# Editing a nanobody against a diguanylate cyclase

The target is a diguanylate cyclase from Pseudomonadota (possibly a single domain of it), an enzyme that makes the messenger cyclic di-GMP.

Target sequence: MLMIDVDHFKTINDEDGHEAGDRALRGLAQTLGQTVRATDLAGRWGGEEFLVICPETGPGGALTLAETLRGRVEGADFGLPRRVTVSIGVASSHAGIALDALLRDADAALYRAKAAGRNRVATTRPSAEPAG

Starting nanobody: DVQLVESGGGLVQAGGSLGLSCAASGTIISGFVAGWYRQAPGKQREMVATSFLARLINYADSAKGRFTISRDNAKNTVYLQMNSLKPEDTAVYYCNYNLFVVRGGEYDYWGQGTQVTVSS

A model of the two together, with the target as the first chain:
């Protein structure tokens, strides 16, 4: 699961106008639709947040997808006065993990991406599995 | 050929309750993100609540604890139960269904809006 948030969206609206904010959201939605796989589900989750569910993608593939999306948004020309970037939180499920717990993990990862300086992907912390 | 019909708006006293519904036809929306947005006079449209995959629910801070989004996929309908209404909740309320698919483009459907007016 990827939780995606447009970086500095309030600033885009406040300084470039609400039409610019709407164009940023439309550009992100188009980029998302061009990036996800046919088995993925993606939609707008909040005013500036998007959610992707990847039922047939493992943790490594989800991270690769997230970085591909982040890079495409960073490199895209939305026709706006400022560059648009996104922060992305990635959470992956194990057998038995409820969907709402996965959402909370992705949201926590998104918060870490923003706190670390935005325009980046962050993952959930390993829950029960020790690192290498 | 996708149509969204909103209902349930109207005038209500502060502290009162109102239930909105949005029935869809022309497509099956159970896989979509369903949502309610509102726009007050002179303000931009803002998210109120969204629902995805039955159990994933998101509320704006202004709605938490007072509003409840639900959906009935058999009736192809999404609901917003609004309790403890305040004059600040006065707005046109819009339902939205969206889903972005690979190479199939963007599906983003909006209703015409229903007026909710909360008097003091």
């Amino acid at each position: 699961m990827l939780m995606i948030d447009v970086d500095h969206f309030k600033t885009i609206n406040d300084e470039d106008g609400h039409e610019a904010g709407d164009r940023a959201l439309r550009g992100l939605a188009q980029t998302l639709g061009q990036t996800v796989r046919a088995t993925d589900l993606a939609g707008r989750w909040g005013g500036e947040e998007f959610l992707v569910i990847c039922p047939e993608t493992g943790p490594g593939g989800a991270l690769t997808l997230a970085e591909t999306l982040r890079g495409r948004v960073e490199g895209a020309d939305f026709g706006l006065p400022r560059r648009v970037t996104v922060s992305i939180g990635v959470a992956s499920s194990h057998a038995g993990i409820a969907l709402d717990a996965l959402l909370r993990d992705a949201d926590a990862a998104l918060y870490r991406a923003k706190a670390a300086g935005r325009n980046r992907v962050a993952t959930t912390r390993p829950s029960a599995e020790p690192a290498g | 050929d996708v149509q969204l019909v909103e209902s349930g708006g109207g005038l209500v006293q502060a502290g009162g309750s109102l239930g909105l519904s949005c029935a869809a036809s022309g497509t099956i929306i159970s896989g979509f993100v369903a949502g309610w947005y509102r726009q007050a006079p002179g303000k931009q449209r803002e998210m109120v609540a969204t629902s995805f995959l039955a159990r994933l629910i998101n509320y704006a801070d202004s709605a938490k604890g007072r509003f409840t989004i639900s959906r009935d996929n058999a009736k192809n309908t999404v609901y917003l139960q609004m309790n403890s209404l305040k004059p600040e909740d006065t707005a046109v309320y819009y339902c939205n269904y969206n889903l972005f698919v690979v190479r199939g483009g963007e599906y983003d459907y909006w209703g015409q809006g229903t007026q909710v007016t909360v008097s003091s």

The site spans target strand residues L41–R44 and E49–I53, nearby loop residues including W45, and helix residues such as A29, L32, G33 and L99. Numbering is sequential along each chain and follows no antibody scheme. All structures and outcomes here are computed, and none is measured at the bench.

## Design 1: R103N + E106L

In the binder's CDR3, R103 makes a backbone hydrogen bond with target G33, while E106 grazes target A29 and Q30. The edits are predicted to strengthen binding, and this design becomes the running best. N103 keeps the bond, and L106 rests against A29. Leucine plausibly suits that nonpolar spot better than glutamate, though neither edit is tested alone.

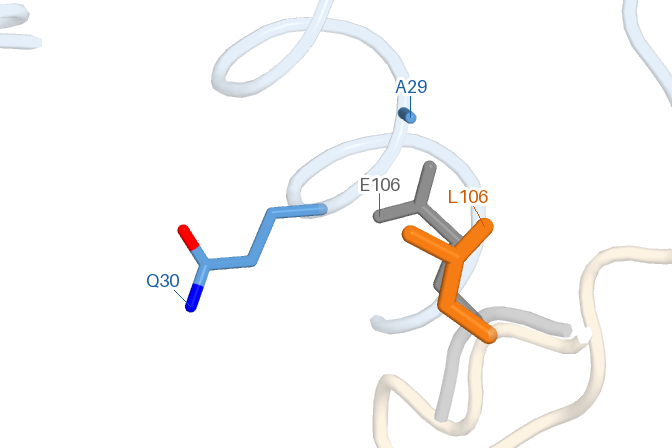
E106L beside target A29 and Q30, with the old side chain gray, the new one orange and target residues blue. Each close-up shows one of several predicted models, with close polar atoms joined by dashes; some don't hold up in repeat predictions, and the text doesn't count them.

## Design 2: F52Y + N103M

Binder F52, in CDR2, lies against target L41, W45, L51 and I53, and N103 bonds to target G33. The predicted effect is negative, so the running best stands. Y52 loses L51, and M103 loses the backbone bond. Either a hydroxyl in a greasy patch or the missing bond could be responsible.

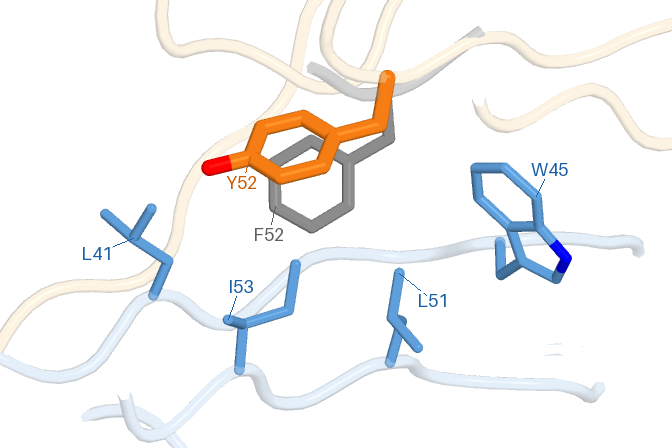
F52Y among target L41, W45, L51 and I53.

## Design 3: V33G + F52T

Binder V33, in CDR1, covers target G43, while F52 occupies the hydrophobic patch around target W45. This variant is expected to be a far weaker binder and is dropped. It has no reliable pose, but shrinking both side chains probably removes much nonpolar contact.

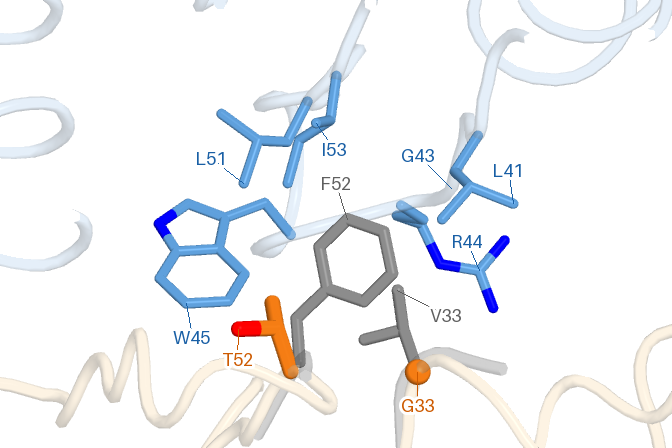
F52T and V33G laid onto the earlier design's pose, near target L41, G43, W45 and I53.

## Design 4: S51G + D108P

Binder S51, in CDR2, brushes target W45, and D108, in CDR3, has no lasting partner. Predicted binding weakens sharply, and neither edit is kept. The complex cannot be placed with confidence. Glycine loosens a backbone and proline constrains it, so altered loop shapes are one possible cause.

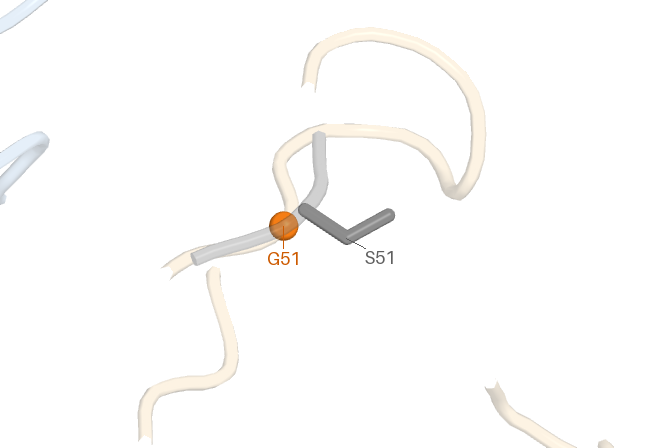
S51G, with no target residue close enough to draw.

## Design 5: V33Q + R55V + N98L

Binder V33 covers target G43, and R55 in CDR2 has no steady partner. N98 in CDR3 leans on target R44 and hydrogen-bonds to its backbone. The result is a much poorer predicted binder, which is discarded. No dependable pose emerges. Leucine cannot make asparagine's side-chain hydrogen bonds, and glutamine may crowd G43.

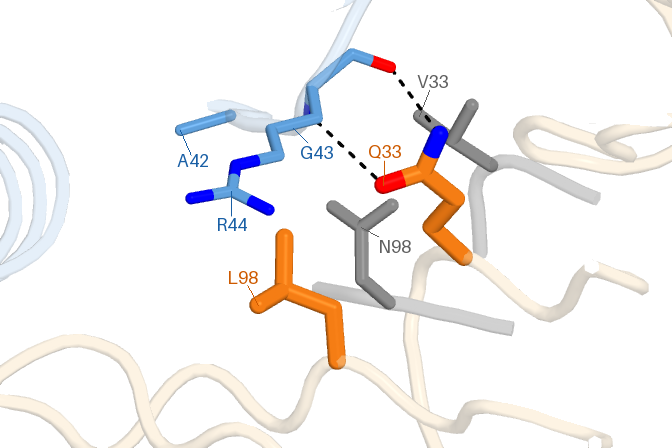
V33Q and N98L near target A42, G43 and R44.

## Design 6: D108S

Binder D108 holds no stable contact with the target. Serine here is predicted to weaken binding, so aspartate stays. S108 finds no partner either, leaving the contacts uninformative. Since D108 pairs with target R44 in the starting design, a loss of charge attraction is plausible.

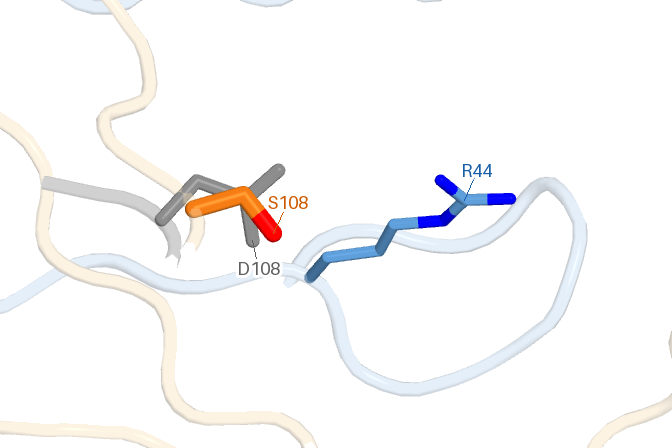
D108S near target R44.

## Design 7: V33H + T50N

Binder V33 sits on target G43, and T50 in CDR2 hydrogen-bonds to the backbone of target W45. The pair has a negative predicted effect and is set aside. H33 bonds to the target backbone at A42, and N50 at R44 and W45, but binder F100 loses its backbone bond with A42. The new bonds may come at the expense of CDR3's alignment with the target strand.

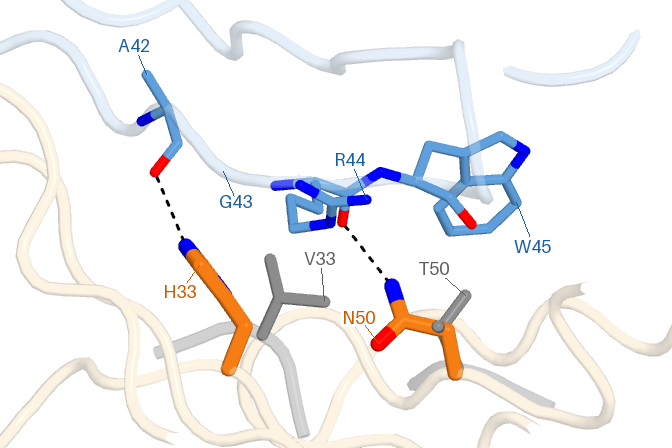
V33H and T50N along target A42, G43, R44 and W45.

## Design 8: V33R + V101F + D108G

Binder V33 touches target G43, V101 in CDR3 skims target G33, and D108 has no regular partner. These edits are predicted to weaken binding greatly, and the running best is unchanged. The pose is too uncertain to read. Added bulk at 33 or 101 and lost charge at 108 could each contribute.

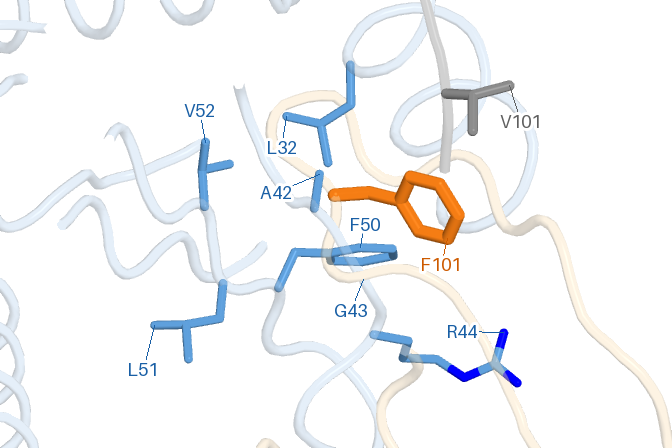
V101F laid onto the earlier design's pose, near target L32, A42 and F50.

## Design 9: F52L + R55V

Binder F52 contacts target L41, W45, L51 and I53, whereas R55 engages nothing consistently. Predicted binding is about the same, and the edits are not adopted. L52 retains only W45 and I53, but V55 reaches target L99 and binder V33 gains W45. The gains may offset the losses.

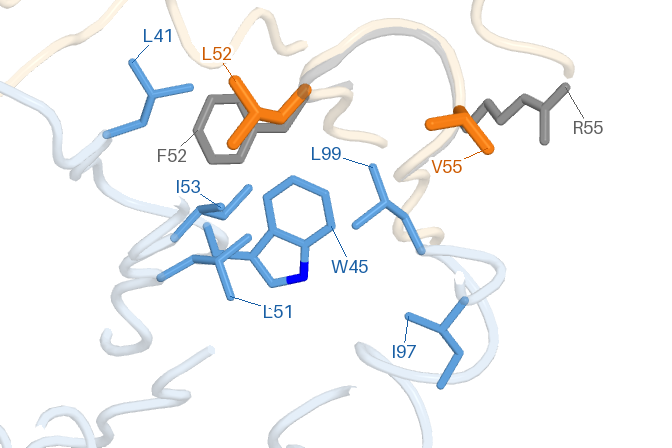
F52L and R55V with target L41, W45, L51, I53 and L99.

## Design 10: F100V

Binder F100, in CDR3, presses against target A29, A42, G43, R44 and F50, and pairs its backbone with A42. Valine gives a better predicted binder, the new running best. V100 keeps the backbone bond, still touches A42 and F50, and adds target L32. Elsewhere, binder L56 gains target M1, while binder V102 eases off target A38. A compact side chain seems to fit better between helix and strand, even though the ring touches more residues.

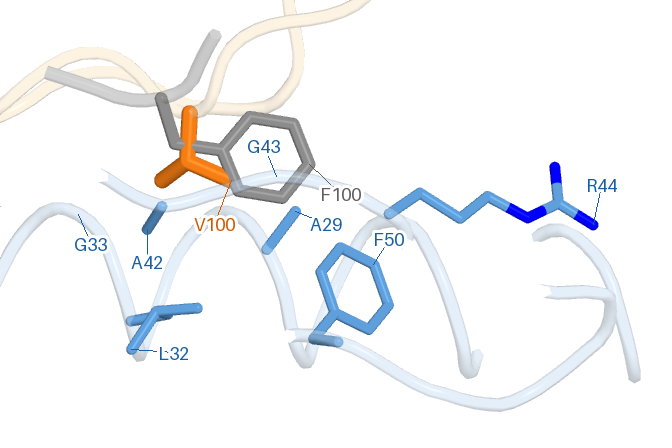
F100V among target A29, L32, A42 and F50.

## Design 11: F52M + G104E + D108E

Binder F52 now touches target A42 as well as its hydrophobic patch. In CDR3, the G104 backbone bonds to target Q30, and D108 grazes target R26. The predicted effect is positive, and all three edits join the running best.

E108 forms a salt bridge with target R44, while E104 only brushes Q30. M52 lies against A42, W45 and I53 of the target, and binder L53 and L56 pick up target L41 and I53, respectively. Glutamate's longer reach and methionine's flexibility may both help, but their shares cannot be separated.

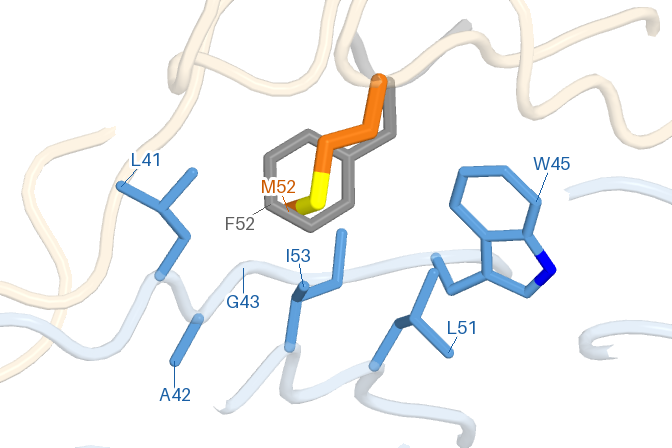
F52M with target L41, A42, W45 and I53.

## Design 12: V100Y

Binder V100 nestles against target L32, A42 and F50. With tyrosine, the design is expected to be a far weaker binder, so valine remains. Y100 keeps the A42 bond and adds bonds to the target backbone at A29 and G33. However, it leaves F50, and binder N103 loses its bond with G33. The long, polar ring probably disturbs how CDR3 sits.

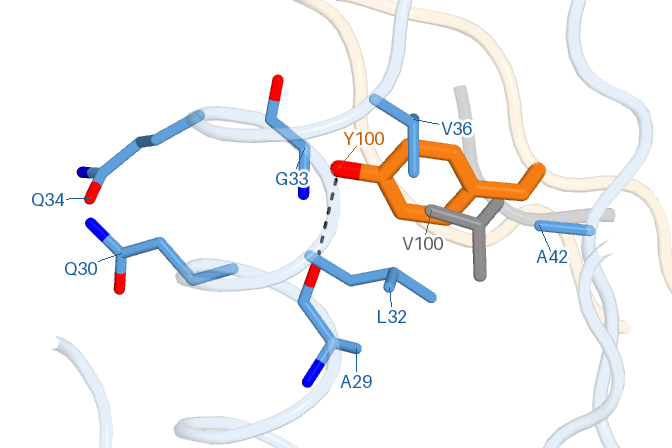
V100Y beside target A29, L32, G33 and A42.

## Design 13: G105W

Binder G105, in CDR3, lightly touches target A29 and Q30. Tryptophan is predicted to weaken binding and is not retained. W105 rests on Q30, a gain that does not explain the result. The loop may need glycine's flexibility or small size.

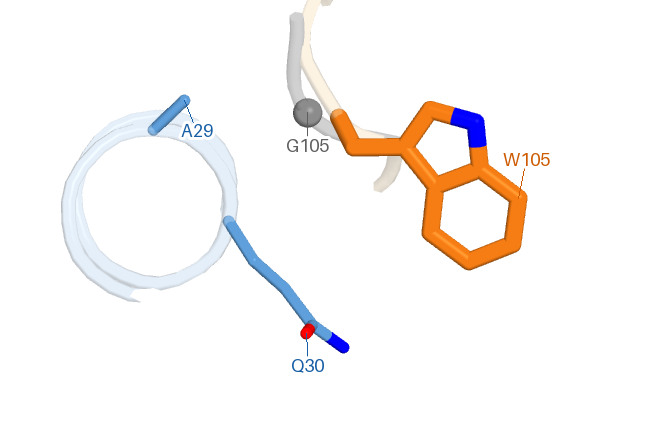
G105W next to target A29 and Q30.

## Design 14: F32M

Binder F32, in CDR1, makes no persistent target contact. The predicted effect is neutral, and the running best keeps phenylalanine. M32 is likewise unengaged, suggesting that this position contributes little to the interface.

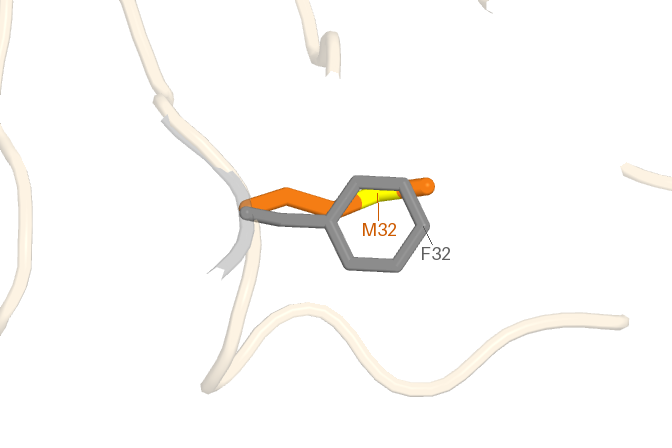
F32M, with no target residue near enough to show.

## Design 15: L53F + V102I + N103H

Binder L53, in CDR2, contacts target L41 and I53. In CDR3, V102 skims target G33 and V36–A38, and N103 bonds to G33. Together the edits yield a poorer predicted binder and are left out. F53 and H103 preserve the old contacts and I102 settles on R37 and A38, but binder M52 loses target A42. The larger F53 might displace its neighbor, though no edit is isolated.

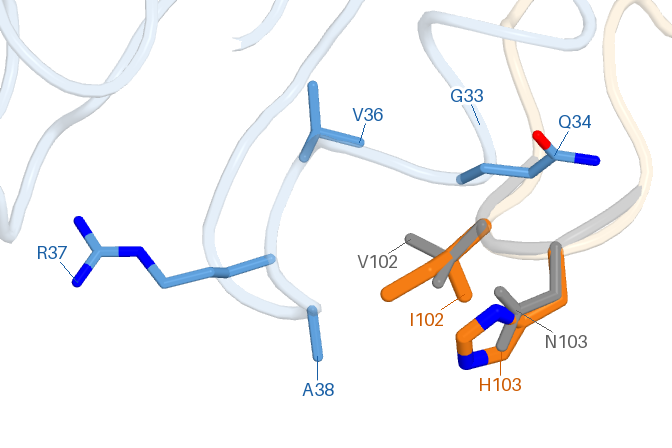
V102I and N103H near target G33, V36, R37 and A38.

## The final design

Design 11 is the best overall and is predicted to bind far more strongly than the start, with a confidently modelled interface. It carries F52M + F100V + R103N + G104E + E106L + D108E.

Final sequence: DVQLVESGGGLVQAGGSLGLSCAASGTIISGFVAGWYRQAPGKQREMVATSMLARLINYADSAKGRFTISRDNAKNTVYLQMNSLKPEDTAVYYCNYNLVVVNEGLYEYWGQGTQVTVSS

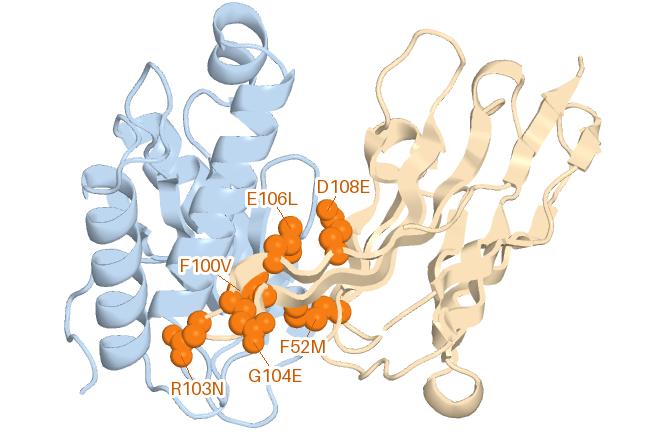
The final complex, with the target pale blue, the binder pale orange and side chains that differ from the start as orange spheres.

## What this target wants

The predictions favor a binder that satisfies the target's exposed backbone. Small polar side chains do this from binder T50 and N58 to target W45, and from binder N98 to target R44. The binder's own backbone at 100 and 103 pairs with target A42 and G33.

They also favor nonpolar side chains at binder 52, 53 and 56, covering target L41, W45, I53 and L99. Binder 100 does best with compact valine, and 108 with an acid that can reach target R44.

The predictions disfavor aromatic bulk at binder 100, especially tyrosine, along with tryptophan at 105 and loss of the charge at 108. Replacing binder V33 or putting a polar residue at 52 also looks risky, although those edits appear only in combinations. Extra hydrogen bonds appear to be a poor trade when CDR3 loses its backbone pairing with the target.